# An antibody Fv against a Clostridium single-stranded DNA-binding protein

This site on a Clostridium single-stranded DNA-binding protein poses a problem of mixed chemistry. A short helix presents hydrophobic side chains among charged and polar ones, flanked by loops and the C-terminal tail. A binder has to cover the nonpolar surface while finding partners for the polar groups it buries.

Target sequence: MNKVYLIGRVTRDLELQHYGTSKRSYIQFTLAVNEYNSATKQDSTNFINVVAFDRKAEILSQYITKGHKLSIQGKIRTGSYFDKNNEKKYTVDIILDDFNFIDNKPNVI

Starting Fv: VH: EVKLLESGPGLVAPSESLSITCTISGFSDTRFRLSWIRQPPGKGLEWLGVIFAKGNAYFNSLFKSRLSITRDNSKSQVFLEMDSLQTDDTAMYYCAKLMSLGAMDYWGQGTSVTVSS VL: EIVMTQSPKFMSTSIGDRVNITCKATQNIDKFITWYQQKPGQSPQALIFLGSQRFTGVPARFTGSGSGTDFTLTINNVKSEDLADYFCLQSVQIENTFGSGTKLEIK

Structure prediction before any mutation:
């Protein structure tokens, strides 16, 4: 089983992107996920990379903006690449399966 | 208050080009997204396209070869260009501001374009 | 391409009646539909978004329902100011599609 559930806020405006020869739609964004530790009375924020494809990308591009609070569900995708110094770097993204609005208006006006 | 105003040529000869400007006032956020819609006399609404804040534009596939949408954020203006007009391009042309949640919350009053020889 | 088929095309009703306007999508659009009202001589105005949520200032007699492919705009207790054309819009695709429209006339 590979399933992730997150609630967080979109950190910047989204732009619909196209993959390859501009055929397949996708969107990448970062979700700010806050945790409050009541014992320390401190917030911490995790910045989680999320990728959506095709119809979901087109919906997100039209329905969310910076500051929007979402719930998402998806699966973890890991990857790696070699940087310009030939060093292996690892990546973690969430592949979006579904989302819901937590609020109906963005935090920014 | 947010206001949108279309400014166009009114009358265009067949095979000529159309240029319409949408000016947005009363709104300081340059992240706005804008759609173009037209309505032929006595008919329904036709979605023409949308432009996003950074200039990426998307079009109705029926008109894609004839349309261009661009923007100048410093002037809060969006431009619709349409080539090779024919008489069936006669319509009221609207710009509308796209809010989050997929709806157009502010519409201009429209500008009438007649294509006639 | 997603086609939005709207019915009825025309409707004549009386003040106080209940009116249903339907919109059918050729593909599942979940709840990503918006309803617009266009009064004579005016620009369209948004009524309902996300299938069932009213815009600020829209009277409670306007309700939206449905999900998937079948959607309904209901006008309860029709008033004379409801004389208008009504349109649905899908926005699951970046290329949006309006329904063909419903002209509501008041007897």
């Amino acid at each position: 089983m590979n399933k992730v559930y997150l609630i967080g806020r979109v950190t910047r405006d989204l732009e619909l992107q196209h993959y390859g020869t501009s055929k397949r739609s996708y969107i990448q964004f970062t979700l700010a996920v806050n945790e409050y530790n009541s014992a320390t009375k401190q917030d911490s924020t995790n910045f989680i990379n999320v990728v959506a494809f095709d119809r979901k990308a087109e919906i997100l591009s039209q329905y969310i903006t910076k500051g929007h609070k979402l719930s998402i569900q998806g699966k973890i995708r890991t990857g790696s690449y070699f940087d310009k110094n030939n060093e292996k770097k690892y990546t973690v993204d969430i592949i979006l399966d579904d989302f819901n609005f937590i609020d109906n208006k963005p935090n920014v006006i | 208050e947010v206001k949108l105003l279309e400014s166009g040529p009114g009358l265009v000869a067949p095979s000529e080009s159309l240029s319409i400007t949408c000016t947005i006032s009363g709104f300081s956020d340059t992240r706005f997204r804008l759609s173009w819609i037209r309505q032929p006399p006595g008919k329904g609404l036709e979605w023409l396209g949308v432009i996003f804040a950074k200039g990426n534009a998307y079009f109705n596939s029926l008109f894609k070869s004839r349309l261009s949408i661009t923007r100048d954020n410093s002037k809060s203006q969006v431009f619709l260009e349409m080539d090779s007009l024919q008489t069936d391009d006669t319509a009221m042309y609207y710009c509308a501001k796209l809010m989050s949640l997929g709806a157009m919350d502010y519409w201009g009053q429209g500008t009438s374009v007649t294509v006639s020889s | 391409e997603i086609v939005m088929t709207q019915s009825p095309k025309f409707m004549s009703t009386s003040i106080g009646d209940r009116v249903n306007i339907t919109c059918k999508a050729t593909q599942n659009i979940d709840k990503f539909i918006t309803w617009y009202q266009q009064k004579p001589g005016q620009s369209p105005q948004a009524l309902i978004f996300l299938g069932s949520q009213r815009f600020t200032g829209v009277p409670a007699r306007f309700t939206g329902s449905g999900s998937g492919t079948d959607f309904t705009l209901t006008i309860n207790n029709v008033k004379s100011e409801d004389l208008a054309d009504y349109f649905c819009l899908q926005s699951v695709q970046i290329e949006n599609t309006f329904g063909s429209g419903t002209k509501l006339e008041i007897k």

All structures and outcomes here were computed rather than measured, so the effects are likely but unverified. Binder residues carry H: (heavy chain) or L: (light chain), and target residues have no prefix. Numbering is sequential along each chain and follows no antibody scheme. Each trial was compared with the baseline, the best design up to that point.

## 1. H:Leu101Asn

H:Leu101Asn caused a large predicted loss of affinity. In CDR-H3, the leucine had packed against His68 and Asn104 while its backbone hydrogen-bonded to that of Tyr63. The variant had no reliable bound structure. Asparagine could in principle keep the backbone bond, so replacing nonpolar packing with an amide was the likelier problem.

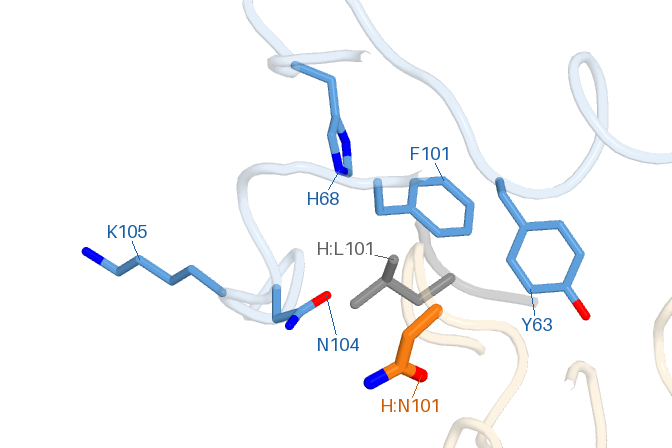
H:Leu101Asn near Tyr63, His68 and Asn104, with the old side chain in gray, the new one in orange and target residues in blue. These views use one predicted model apiece and draw its polar contacts as dashes; a bond that most other predictions lack is treated as absent in the text.

## 2. H:Gly102Phe

H:Gly102Phe was predicted to weaken binding severely. This CDR-H3 glycine had made a backbone-to-backbone hydrogen bond with Gln62, and the variant could not be placed confidently on the target. So close an approach probably left little room for a bulky side chain.

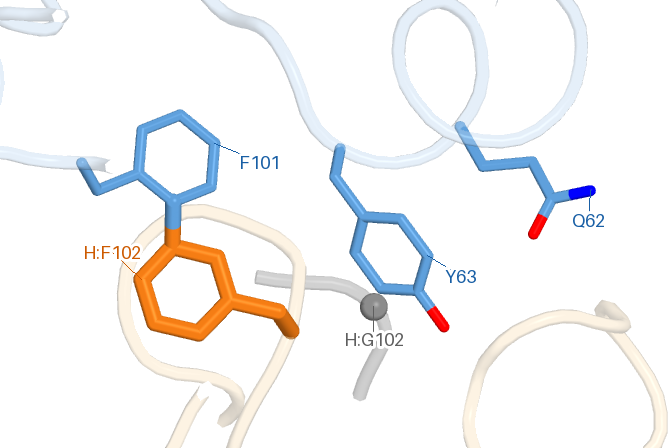
H:Gly102Phe with Gln62, Tyr63 and Phe101.

## 3. L:Asn28Ala

L:Asn28Ala left predicted affinity essentially unchanged and was not kept. Both residues hydrogen-bonded to Arg55 through the CDR-L1 backbone, which suggests that the asparagine side chain contributed little.

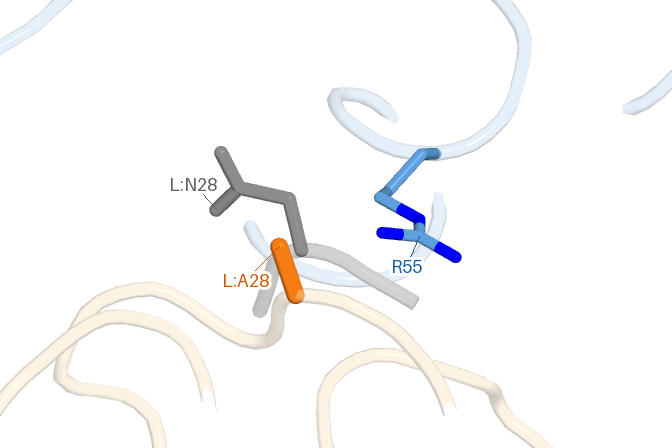
L:Asn28Ala beside Arg55.

## 4. H:Tyr58Asn

With H:Tyr58Asn, predicted affinity decreased sharply. The CDR-H2 tyrosine had lain against Leu16 and His18 and hydrogen-bonded to the Leu16 backbone. No dependable complex emerged with asparagine, which can form hydrogen bonds but presumably could not replace the reach and broad face of an aromatic ring.

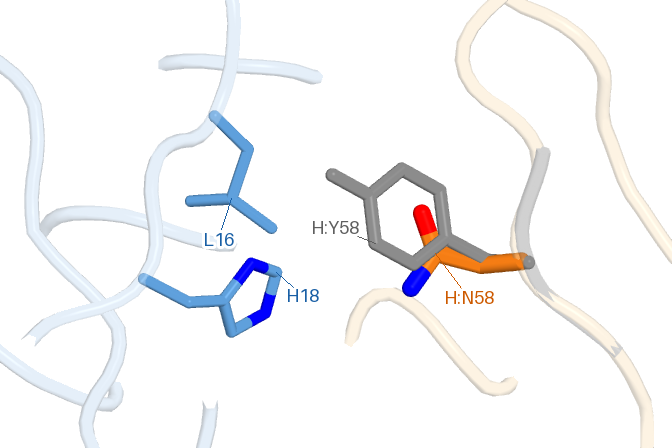
H:Tyr58Asn overlaid on the earlier design's pose, with Leu16 and His18.

## 5. L:Ser91Asp

L:Ser91Asp produced a large predicted loss. The CDR-L3 serine had packed against Tyr63 and hydrogen-bonded to it, while its backbone bonded to Gln62. The variant's binding mode was uncertain. A small hydroxyl suited this close fit, whereas a carboxylate would probably be costly to strip of water.

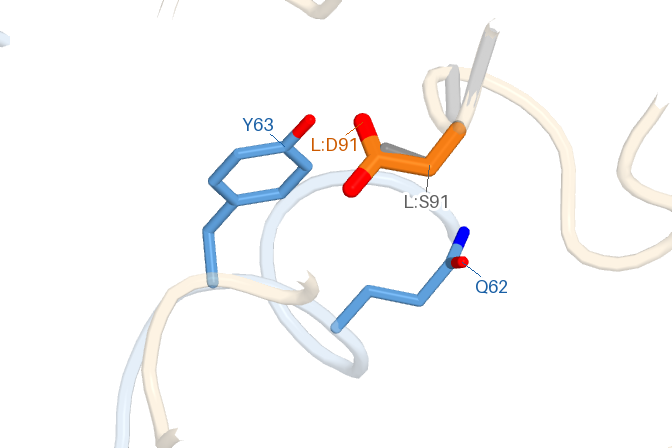
L:Ser91Asp superimposed on the earlier design's pose, with Gln62 and Tyr63.

## 6. H:Met99Ala

H:Met99Ala was predicted to strengthen binding and became the new baseline. The CDR-H3 methionine had only grazed Gln62, and alanine made similarly slight contact with Gln62, Pro106 and Asn107.

The larger changes were next door. H:Ser100 gained a hydrogen bond to the Asn107 backbone and H:Leu101 gained packing on Tyr63 and Lys105, although H:Gly102 lost its bond to Gln62. Removing bulk may have let the loop and the target's tail settle together.

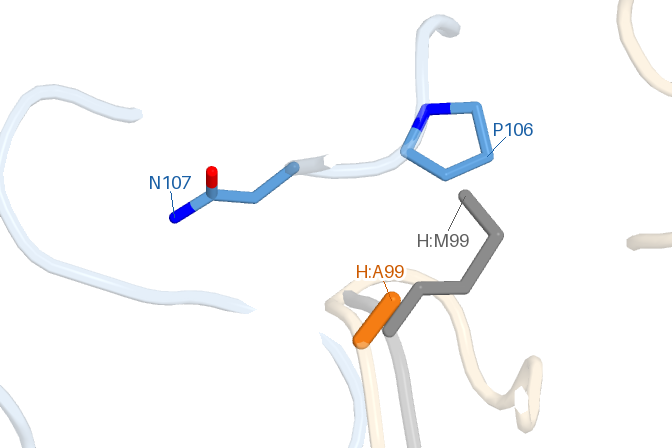
H:Met99Ala with Pro106 and Asn107.

## 7. H:Tyr58Asp

H:Tyr58Asp was predicted to weaken binding greatly. The tyrosine's packing on Leu16 and His18 and its bond to the Leu16 backbone gave way to an unreliable complex. Since neutral asparagine had also fared badly, loss of the ring explains both results more simply than charge does.

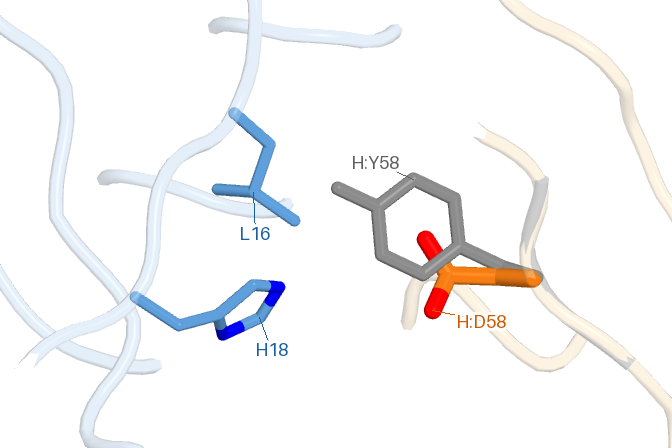
H:Tyr58Asp placed on the earlier design's pose, with Leu16 and His18.

## 8. H:Gly102Ile/L:Val92Phe

Under H:Gly102Ile/L:Val92Phe, predicted affinity decreased steeply. In this baseline the glycine lightly touched Gln62 and Tyr63, and the CDR-L3 valine packed on Arg55 and Ile59. Both mutations added bulk against the helix, and no convincing arrangement resulted. Trial 2 makes crowding at H:102 plausible, but the effect of L:Val92Phe alone remained unknown.

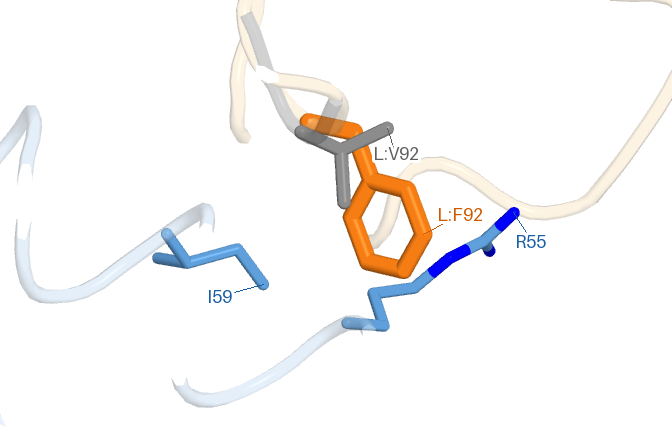
L:Val92Phe overlaid on the earlier design's pose, with Arg55 and Ile59.

## 9. L:Phe55Ile/L:Ser91Pro

L:Phe55Ile/L:Ser91Pro gave a large predicted loss. The CDR-L2 phenylalanine had rested on Pro106, and the serine had bonded to Gln62 and Tyr63. The variant's position on the target was unresolved. Proline lacks serine's hydroxyl and constrains the backbone, while isoleucine lacks a ring to lay against Pro106, so either mutation could have contributed.

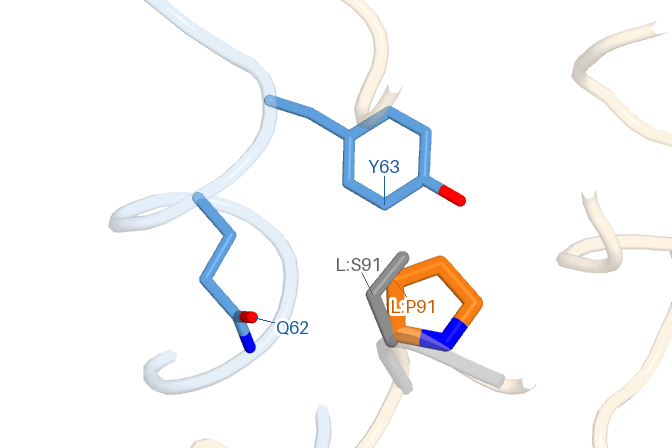
L:Ser91Pro with Gln62 and Tyr63.

## 10. H:Asp105Tyr

H:Asp105Tyr made no clear difference to predicted affinity and was set aside. The CDR-H3 aspartate had brushed Asn107 and Val108. Tyrosine packed on Val108, as did H:Ala99, and H:Ser100 made a backbone-to-backbone bond with Asn107. These additions may have been worth little because the end of the tail is likely to be mobile.

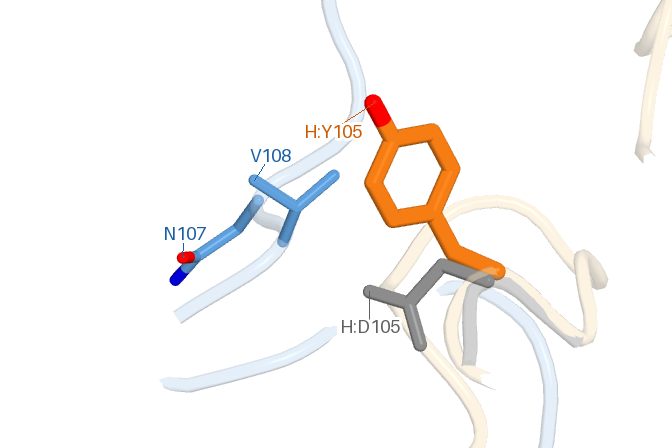
H:Asp105Tyr with Asn107 and Val108.

## 11. L:Phe49Tyr/L:Leu50Asp

L:Phe49Tyr/L:Leu50Asp was predicted to weaken binding drastically. The framework phenylalanine had packed on Asn104 and Pro106, and the CDR-L2 leucine on Tyr63 and Phe101. The variant yielded no trustworthy complex. A carboxylate against aromatic rings looks more disruptive than an added hydroxyl, but the mutations were not tested separately.

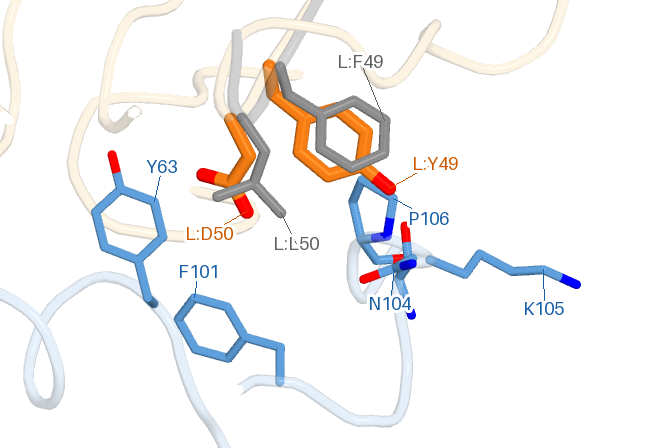
L:Phe49Tyr/L:Leu50Asp superimposed on the earlier design's pose, with Tyr63, Phe101, Asn104 and Pro106.

## 12. L:Phe55Tyr/L:Ile94Val

With L:Phe55Tyr/L:Ile94Val, predicted affinity held roughly steady, and the baseline stood. Tyrosine preserved the packing on Pro106. In CDR-L3, valine kept isoleucine's packing on Leu16 and Glu58 and its backbone bond to Glu58, but no longer reached Gln62.

H:Arg33 and H:Leu98 packed on Gln62 instead, perhaps compensating, while H:Arg31 lost its salt bridge to Asp13. Together, these conservative mutations appeared to be tolerated.

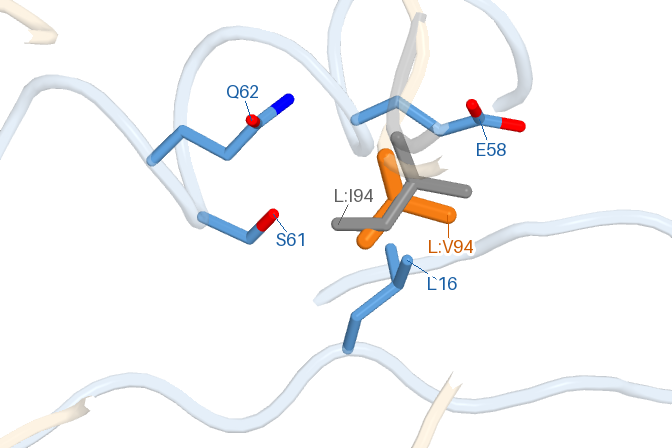
L:Ile94Val with Leu16, Glu58 and Gln62.

## 13. H:Tyr58Trp

H:Tyr58Trp brought a predicted gain and was carried forward. Tryptophan gave up tyrosine's hydrogen bond to the Leu16 backbone but extended the packing from Leu16 and His18 to Gln17 and Ser25. H:Asn56 switched its bond from Glu15 to that backbone, H:Phe52 gained packing on Leu16, and H:Leu98 on Gln62.

The gain came despite loss of the H:Arg31 salt bridge to Asp13 and the H:Ser100 bond to Asn107. Alongside the asparagine and aspartate results, this suggests that aromatic surface mattered more at H:58 than the hydroxyl did.

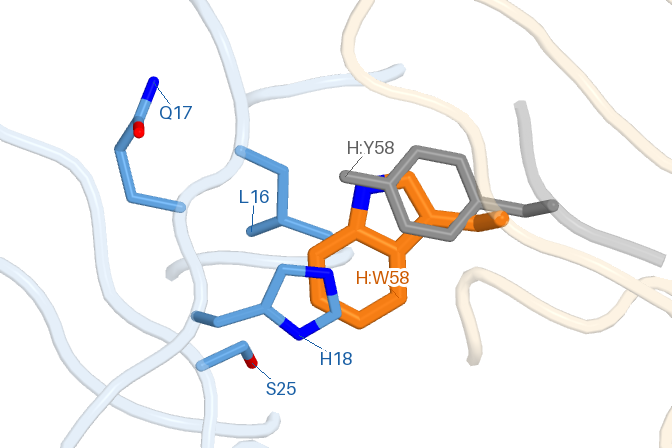
H:Tyr58Trp with Leu16, Gln17, His18 and Ser25.

## 14. H:Leu101Met/H:Ala103Ile

With H:Leu101Met/H:Ala103Ile, predicted affinity increased, and both mutations joined the baseline. Leucine had by now been packing on Pro106. Methionine retained that contact and the backbone bond to Tyr63, and also packed on Tyr63, Phe101 and Asn104. Isoleucine reached Pro106 from a CDR-H3 position where alanine had made no lasting contact.

Elsewhere, H:Arg31 regained its salt bridge and packed on Asp13, H:Asn56 returned from Leu16 to Glu15, and H:Leu98 left Gln62. Fuller nonpolar coverage between helix and tail probably helped, though neither mutation can be credited alone.

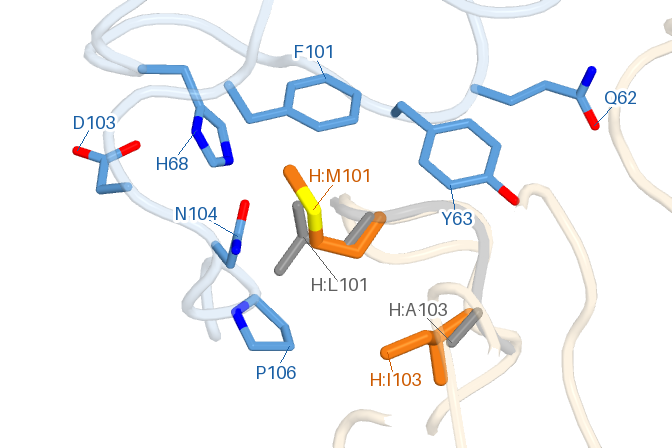
H:Leu101Met/H:Ala103Ile with Tyr63, Phe101, Asn104 and Pro106.

## 15. L:Phe32Asp

L:Phe32Asp led to a large predicted loss. The CDR-L1 ring had nestled against Ile59, Tyr63, Phe99 and Phe101, and no credible bound structure remained without it. Aspartate probably both left this hydrophobic patch unfilled and introduced a charge with no partner.

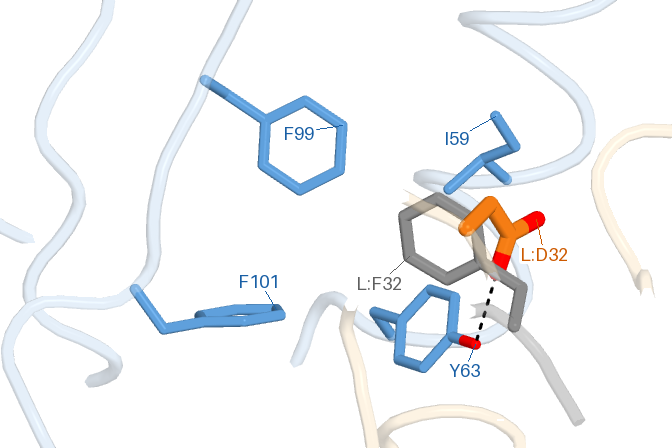
L:Phe32Asp with Ile59, Tyr63, Phe99 and Phe101.

## 16. H:Lys54Arg

H:Lys54Arg was about neutral for predicted affinity and was not adopted. Like lysine, arginine packed on Glu15 and bonded to it through the CDR-H2 backbone. It also brought positive charge near Arg12, while a similar pairing of H:Lys64 with Lys23 disappeared. With the Glu15 contacts preserved, the exchange apparently mattered little.

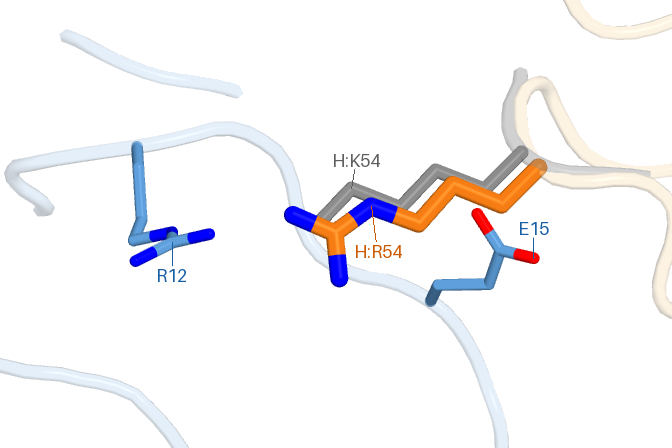
H:Lys54Arg with Arg12 and Glu15.

## 17. H:Leu34Val

H:Leu34Val had no appreciable effect on predicted affinity, so leucine stayed. Neither residue made sustained target contact from this CDR-H1 position. H:Arg31 lost its packing and salt bridge with Asp13, and H:Lys64 moved away from Lys23, indirect shifts that the local contacts did not explain.

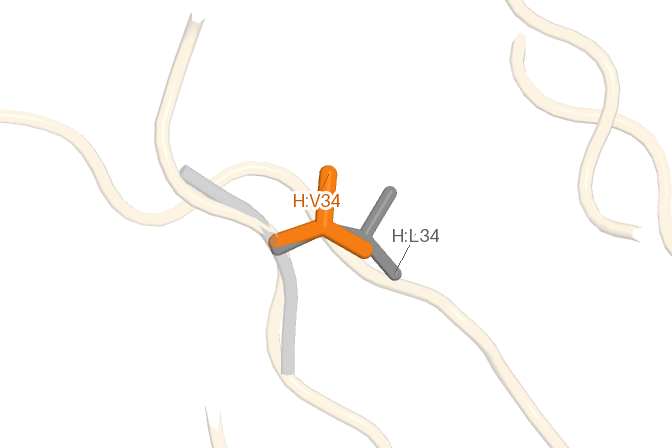
H:Leu34Val, with no target residue close enough to be drawn.

## The resulting design

The best design was the baseline from trial 14, carrying H:Tyr58Trp/H:Met99Ala/H:Leu101Met/H:Ala103Ile with the light chain unchanged. It showed a large predicted gain over the start, and its interface was modelled with confidence.

Final Fv: VH: EVKLLESGPGLVAPSESLSITCTISGFSDTRFRLSWIRQPPGKGLEWLGVIFAKGNAWFNSLFKSRLSITRDNSKSQVFLEMDSLQTDDTAMYYCAKLASMGIMDYWGQGTSVTVSS VL: EIVMTQSPKFMSTSIGDRVNITCKATQNIDKFITWYQQKPGQSPQALIFLGSQRFTGVPARFTGSGSGTDFTLTINNVKSEDLADYFCLQSVQIENTFGSGTKLEIK

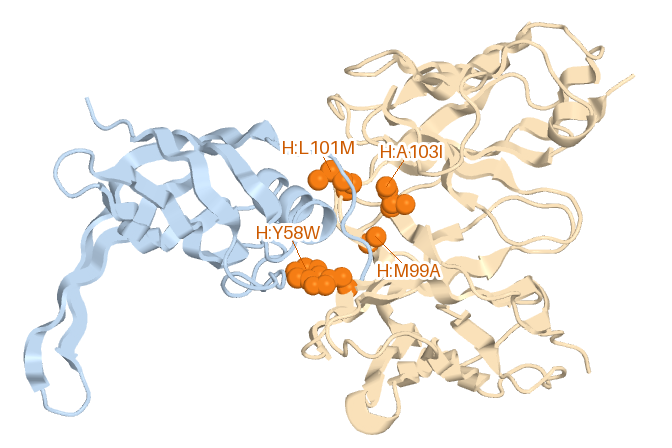
The whole final complex, with the target in pale blue, the binder in pale orange and side chains that differ from the start as orange spheres.

## What the predictions favor at this site

The predictions favored nonpolar cover for the patch formed by Ile59, Tyr63, Phe99 and Phe101. This came from an aromatic ring at L:32, leucine at L:50 and a hydrophobic side chain at H:101. Methionine at H:101 paired with isoleucine at H:103 extended the packing around Pro106, which also met aromatic rings at L:49 and L:55. Across the site, the Leu16 to His18 stretch favored a large aromatic at H:58, with tryptophan the best tried.

Close to Gln62 and Tyr63, small residues were preferred: glycine at H:102, whose backbone bond to Gln62 was present again in the final model, serine at L:91 and alanine at H:99. Backbone hydrogen bonds to Glu15, Arg55 and Glu58 survived the side-chain changes tried at H:54, L:28 and L:94.

The predictions argued against short polar or acidic residues on the hydrophobic contacts, charge at L:91 and bulk at H:102. Extra packing on Val108 brought no clear predicted benefit, and the salt bridge to Asp13 came and went without tracking the outcomes.